A tryptophan on a helix stands out in this site on a bacterial polymerase nucleotidyl transferase domain-containing protein. The binder is an antibody Fv. All structures and binding effects here are model predictions, and experiments might show something different.

Target: MRKEEVLALLRSRWPELCALGVAELYLFGSLARGEARPRSDVDLLVAFATPPGFEGYWRVKEFLESLLGRPVDLVMKGALKPWAVSEVLGEAVRVA

Starting design: VH: EVTLKESGPALVKPTQTLTLTCTFSGFSADDSTVPPGWIRQPPGKALEWLANISWHAYKDYNPSLKNRLTISKDTSKNQVVLTMTNMDPVDTATYYCARIKFYRIDVWGQGTMVTVSS VL: DIQMTQSPSSLSASVGDRVTITCLASEDIMDELAWYQQKPGKAPKLLIYAFGNKPSGVPSRFSGSGSGTDYTLTISSLQPEDFATYYCQQYRYDPITFGGGTKVEIK

The predicted pose of the binder on its target:
């Protein structure tokens, strides 16, 4: 699946992602760089409106994996160290 | 397939400088999401993170060892080098090269045992 | 630095047993915790990371749970190949730190 296809799917379902508590979503990693291989994980960076807990995190992860048809590495934006934020966001594409 | 292999001396005398090289394949040292780094494990003791180096050559060191550690990379050779000064018998450990994905280690090298002894 | 306290330090169990290993962090680490398996003479292998995620190829009998400061690795039905030492690791705060390990021996 190509970067543009992933972004289009995510954007088309943005209201449902918001209803699950998502405030920000970014595509990054190999897909964002145009370097993805067949069956590569989709790397997504997420910020929630309020802390999601275990269940809130998994509702979003399962929704995304069902939508995209492949494994998603769903990383909390707040988990990134300051040096990693600038490197990751430098290649990331904001979904919405 | 991702692989990492450590090389360097098995024996070092106290006060000497240790230099370890990690050669890796299947990913680039320039990938900002999977910086290479180093972790050690003294015999029978807990694992300890030492350092990692990112795409922009940003270097992150364990604060307790910062004055003794230097990490560098050569992306043309797919190598990362760790230098640790003023070695002491307490630094005897297995040293692992690692691929660090979002602060967890998703691939480990086989490790190399370094003994510091007179 | 965040202290990671594992318990028990060792255990013996039979094939088929349910095994539970506990990891306590000195501060809330917000589920940013990993578990590693290390067999004798081998490098550690990632089993579990944040929110109980499993890398591809990790058997279904392994699961991670917990929140705040208290985290658990569970092996639902112990197999002979699960003889190993297990380590937890927090990555919420710098420096990243590891637990002291739990050695699992098969009777």

Numbering runs sequentially along each chain, and binder residues are marked heavy-chain or light-chain. Each variant is made from and compared with the current lead, initially the starting design.

## Variant 1

Problem: Heavy-chain S32 and S54 hydrogen-bond to target E91 and E87 respectively, and heavy-chain Y58 rests on target W83. What's the likely effect of heavy-chain S32R, S54D and Y58L?

Solution: Likely a large loss in binding. No reliable pose emerges, so contacts cannot identify the cause, though an aspartate near target E87 may be repelled.

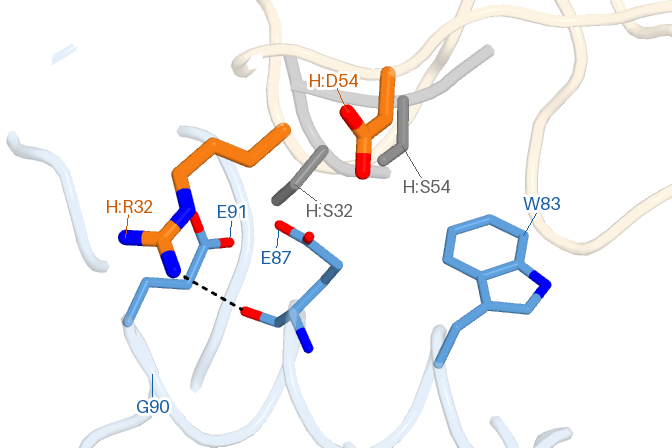
Heavy-chain S32R and S54D with target W83, E87, G90 and E91 (old side chains gray, new orange, target blue). Only one of the repeated predictions is pictured each time, with dashes for its possible hydrogen bonds; the discussion ignores those that don't recur across predictions.

## Variant 2

Problem: Heavy-chain T33 lies against target F28. Could heavy-chain T33K give the binder a tighter hold?

Solution: Yes, a much tighter predicted hold, and this becomes the current lead. The pose shifts, and the lysine forms a salt bridge with target E35 despite the nearby positive R33. Heavy-chain A29 and D30 gain hydrogen bonds while other polar contacts disappear, so the benefit may come from the broader rearrangement.

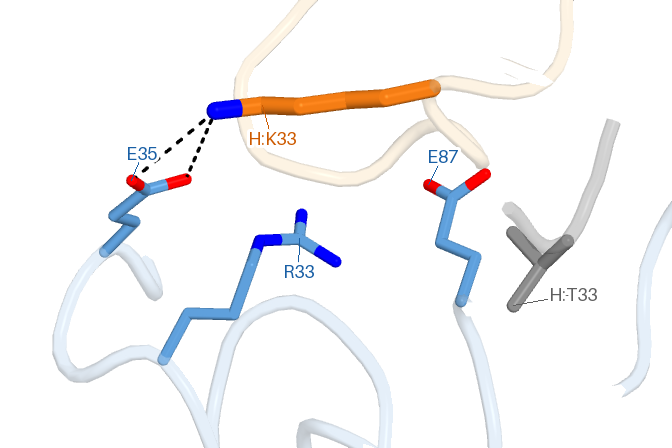
Heavy-chain T33K with target R33, E35 and E87, the old binder overlaid on the new pose.

## Variant 3

Problem: Heavy-chain D60 touches target P82 and W83, heavy-chain F102 sits against target F28, V75, L80 and V88, and light-chain F51 meets target G53, Y57 and M76. Is the binder improved by heavy-chain D60F and F102R with light-chain F51A?

Solution: It appears not; predicted binding worsens. In a different pose, the new phenylalanine lies near target F54, the arginine makes little contact and the alanine has no stable partner. Stripping rings from two hydrophobic patches is a plausible cause.

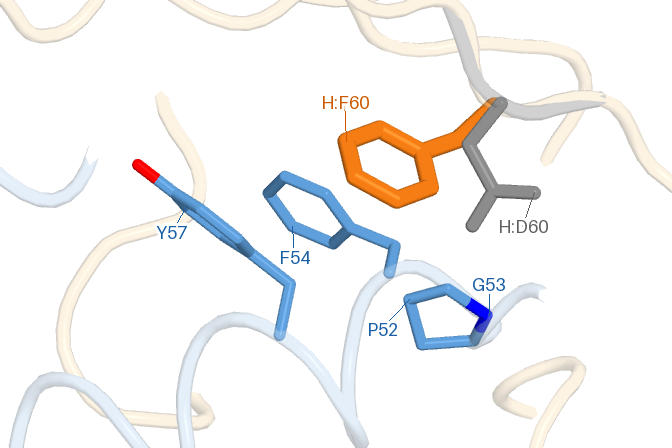
Heavy-chain D60F with target P52, G53, F54 and Y57, the old binder overlaid on the new pose.

## Variant 4

Problem: Light-chain D31 grazes target G53 and F54, while light-chain Y91 leans on target A79 and K81. What's the likely effect of light-chain D31I and Y91P?

Solution: Likely a gain in binding, and both are carried forward. Isoleucine settles against target G53 and F54, while proline gives up the tyrosine's packing but keeps a backbone hydrogen bond to target K81. A nonpolar side chain probably suits target F54 better than a carboxylate, though neither substitution is tested alone.

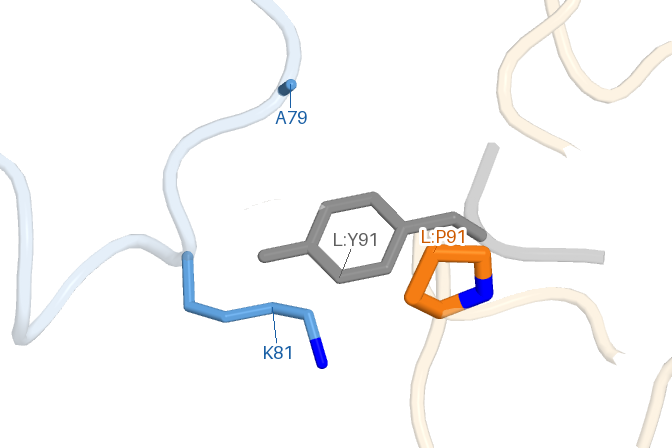
Light-chain Y91P with target A79 and K81.

## Variant 5

Problem: Heavy-chain H56 touches target E87, heavy-chain Y103 lies along target V75, M76 and A79, and light-chain N53 hydrogen-bonds to target Y57. Could heavy-chain H56N and Y103K with light-chain N53Y tighten the hold?

Solution: No, the predicted hold is far looser. Without a trustworthy pose, contacts cannot explain the loss or apportion it among the substitutions.

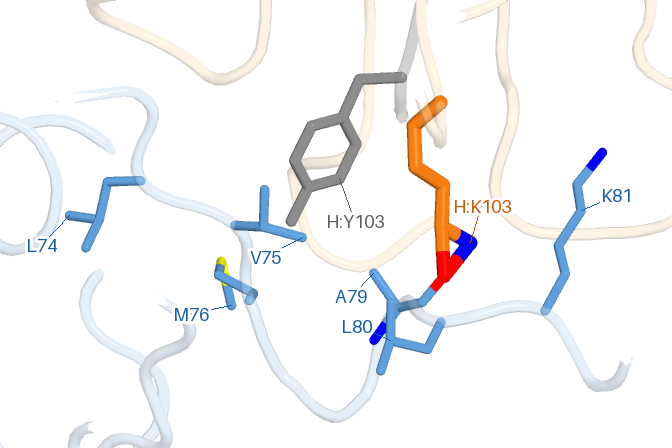
Heavy-chain Y103K with target L74, V75, M76, A79, L80 and K81.

## Variant 6

Problem: Heavy-chain D31 makes a backbone hydrogen bond to target R33, and heavy-chain Y103 and light-chain F51 both contact target M76. Is the binder improved by heavy-chain D31L and Y103S with light-chain F51A?

Solution: It appears not; computed binding worsens sharply. The pose shifts, leucine and serine find no lasting contact, and alanine touches target F54. Losing two rings around target M76 may be the main cost.

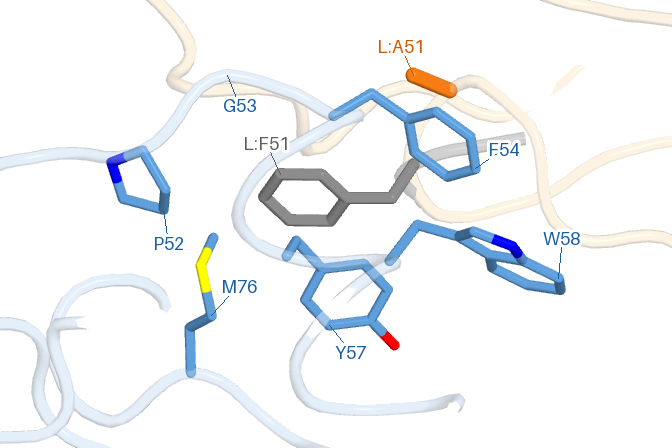
Light-chain F51A with target P52, G53, F54, Y57, W58 and M76.

## Variant 7

Problem: Heavy-chain Y58 rests on target W83, and light-chain D94 forms a salt bridge with target K81. What's the likely effect of heavy-chain Y58R and light-chain D94R?

Solution: Likely a large loss in binding. The heavy-chain arginine only brushes the target, and the light-chain one holds no steady contact. Lost aromatic packing and a charge reversal beside target K81 could both contribute.

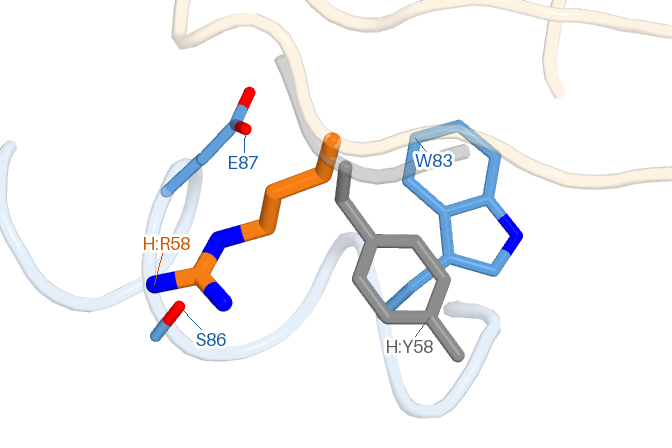
Heavy-chain Y58R with target W83, S86 and E87.

## Variant 8

Problem: Heavy-chain D31 hydrogen-bonds through its backbone to target R33. Could heavy-chain D31R give a tighter hold?

Solution: No, the modelled hold stays similar, and the current lead stands. The bond survives, probably because it does not involve the side chain.

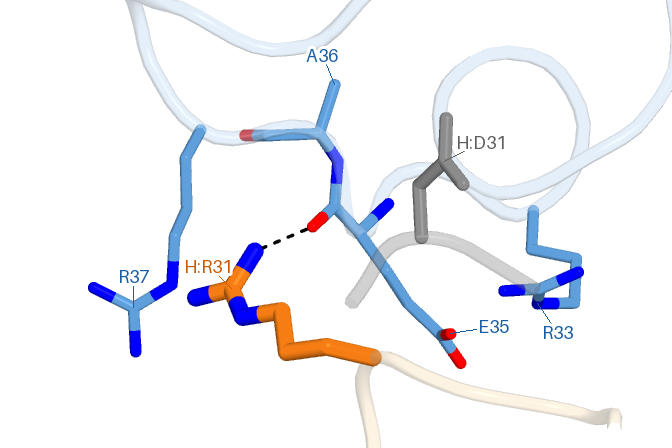
Heavy-chain D31R with target R33, E35, A36 and R37, the old binder overlaid on the new pose.

## Variant 9

Problem: Heavy-chain D31 bonds to target R33, heavy-chain N52 lacks a steady partner, and light-chain I31 covers target G53 and F54. Is the binder improved by heavy-chain D31E and N52M with light-chain I31F?

Solution: It appears so; predicted binding improves, and all three join the current lead. Methionine reaches target W83, phenylalanine keeps the isoleucine's partners, and glutamate makes no stable contact. Light-chain N53 and D94 gain hydrogen bonds to target K61 and W83 respectively. Fuller packing on the target's aromatics may explain the gain, but no single substitution can be credited.

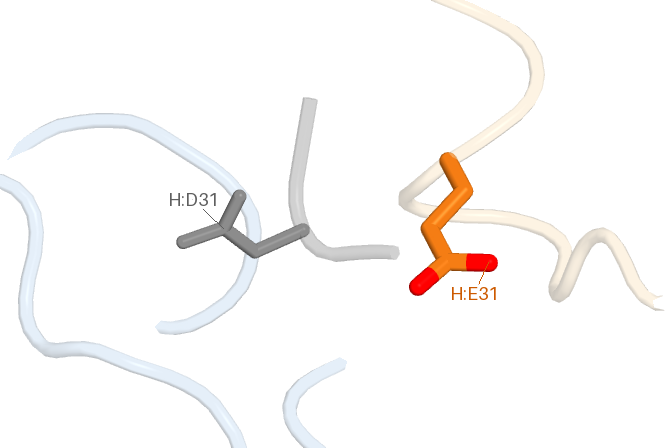
Heavy-chain D31E, the old binder overlaid on the new pose, with no target residue near enough to draw.

## Variant 10

Problem: Heavy-chain H56 contacts target E87, while light-chain D94 pairs with target K81 and hydrogen-bonds to target W83. What's the likely effect of heavy-chain H56R and light-chain D94Y?

Solution: Likely a loss in binding. Both new residues keep the same neighbors, but the salt bridge to target K81 and a backbone hydrogen bond to target E87 disappear. Extra packing on target W83 apparently fails to compensate.

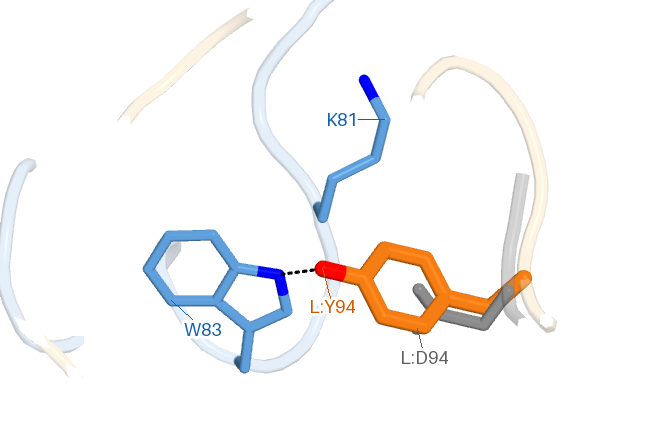
Light-chain D94Y with target K81 and W83.

## Variant 11

Problem: Heavy-chain K33 now lies against target R33, heavy-chain Y58 touches target W83, and light-chain N53 hydrogen-bonds to target Y57 and K61. Could heavy-chain K33T and Y58F with light-chain N53F tighten the hold?

Solution: No, a much looser hold is predicted. Threonine returns to target F28, the heavy-chain phenylalanine stays on target W83, and the light-chain one packs without the asparagine's hydrogen bonds. Losing those bonds and undoing variant 2 probably both hurt.

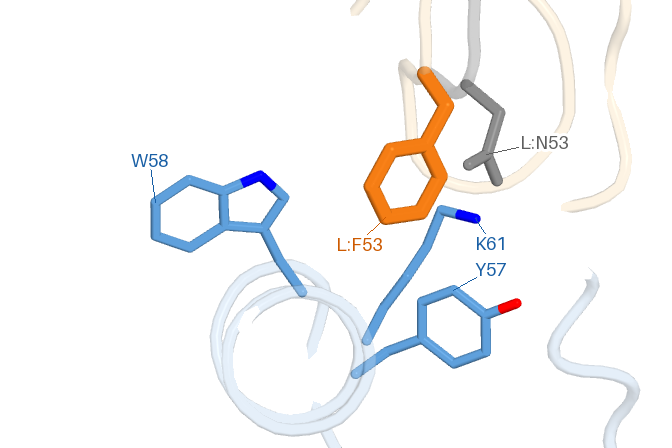
Light-chain N53F with target Y57, W58 and K61.

## Variant 12

Problem: Heavy-chain S28 skims target R37, and light-chain N53 bonds to target Y57 and K61 beside W58. Is the binder improved by heavy-chain S28W and light-chain N53M?

Solution: It appears not; modelled binding falls steeply. Tryptophan finds no steady partner, while methionine touches the asparagine's neighbors without hydrogen-bonding. This suggests that packing cannot replace those polar contacts, although the tryptophan may also cost something.

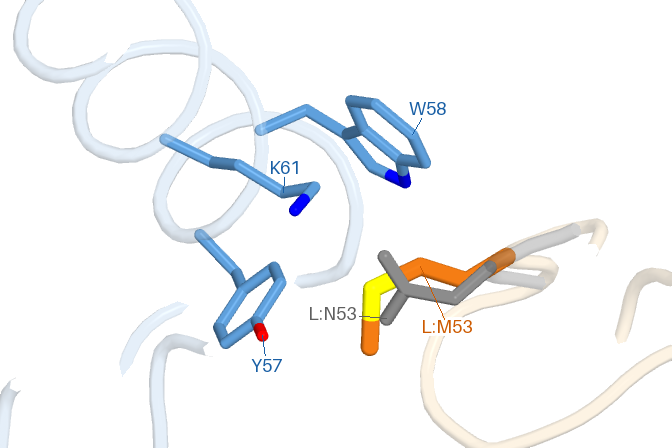
Light-chain N53M with target Y57, W58 and K61.

## Variant 13

Problem: Heavy-chain F102 nestles against target F28, V75, L80 and V88, while light-chain R92 hardly reaches target G78, A79 and K81. What's the likely effect of heavy-chain F102Y and light-chain R92Q?

Solution: Likely a loss in binding. Glutamine stays peripheral, tyrosine retains only target F28, and heavy-chain Y103 loses its hydrogen bond to target M76. The added hydroxyl probably fits this hydrophobic patch poorly.

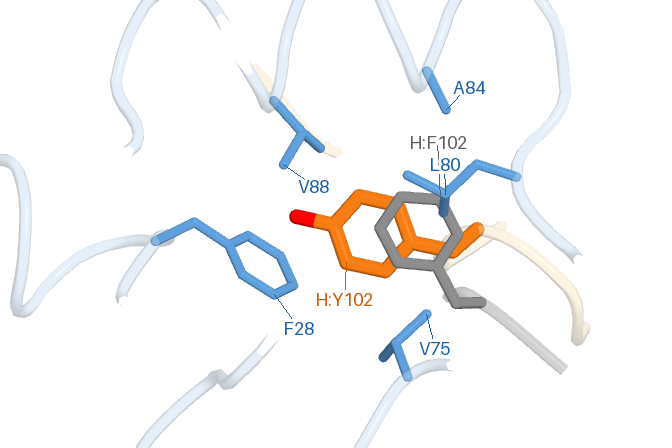
Heavy-chain F102Y with target F28, V75, L80, A84 and V88.

## Variant 14

Problem: Heavy-chain D30 contacts target R33 and E35, light-chain G52 grazes target F54 and W58, and light-chain I96 brushes target K81. Could heavy-chain D30H with light-chain G52F and I96E tighten the hold?

Solution: No, the expected hold stays similar, so none is kept. Histidine bonds to the backbone of target E35, phenylalanine meets target F54, and glutamate pairs with target K81. Hydrogen bonds to target M76, K81 and W83 are lost elsewhere, perhaps cancelling these gains.

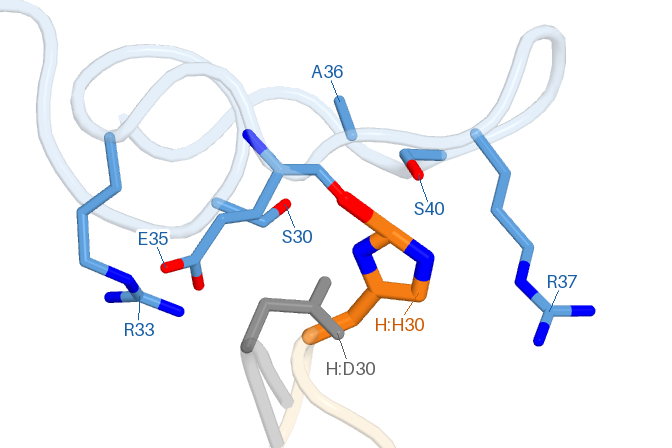
Heavy-chain D30H with target S30, R33, E35, A36, R37 and S40.

## Variant 15

Problem: Light-chain N53 rests on target W58 and hydrogen-bonds to target Y57 and K61. Is the binder improved by light-chain N53Y?

Solution: It appears not; predicted binding worsens greatly. Tyrosine lies against target W58 and K61 but makes neither hydrogen bond. Tested alone, this substitution gives the clearest sign that the position favors a compact polar side chain.

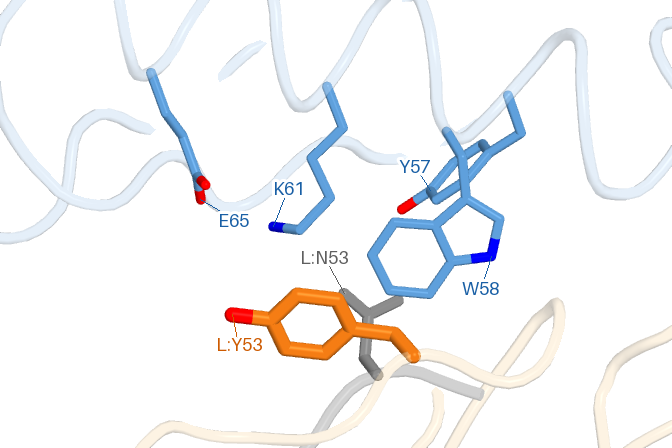
Light-chain N53Y with target Y57, W58, K61 and E65.

## What the target wants

Variant 9 is the best design overall, with far better predicted binding than the start. It carries heavy-chain D31E, T33K and N52M and light-chain D31F and Y91P.

Final design: VH: EVTLKESGPALVKPTQTLTLTCTFSGFSADESKVPPGWIRQPPGKALEWLAMISWHAYKDYNPSLKNRLTISKDTSKNQVVLTMTNMDPVDTATYYCARIKFYRIDVWGQGTMVTVSS VL: DIQMTQSPSSLSASVGDRVTITCLASEDIMFELAWYQQKPGKAPKLLIYAFGNKPSGVPSRFSGSGSGTDYTLTISSLQPEDFATYYCQQPRYDPITFGGGTKVEIK

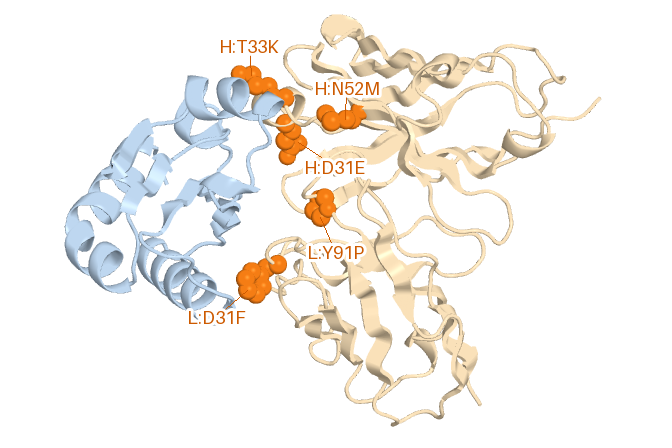
The whole final complex, target pale blue and binder pale orange, with side chains that differ from the start as orange spheres.

The predictions most clearly favor lysine over threonine at heavy-chain 33, and asparagine at light-chain 53 for hydrogen bonding to target Y57 and K61. Single substitutions support both choices.

Combined substitutions give softer support for nonpolar packing: heavy-chain F102 on the patch around target F28 and V75, heavy-chain Y103 and light-chain F51 around target M76, heavy-chain M52 and Y58 on target W83, and light-chain F31 on target F54. Among polar contacts, they favor light-chain D94 beside target K81 and heavy-chain S54 and H56 beside target E87. Heavy-chain R104 also pairs with target D73, though it is never varied.

The predictions argue against bulky replacements for light-chain N53, a hydroxyl or charge at heavy-chain 102, stripping away the interface's aromatic rings, and removing the acid at light-chain 94. They favor added contacts where the existing hydrogen bonds and salt bridges largely survive.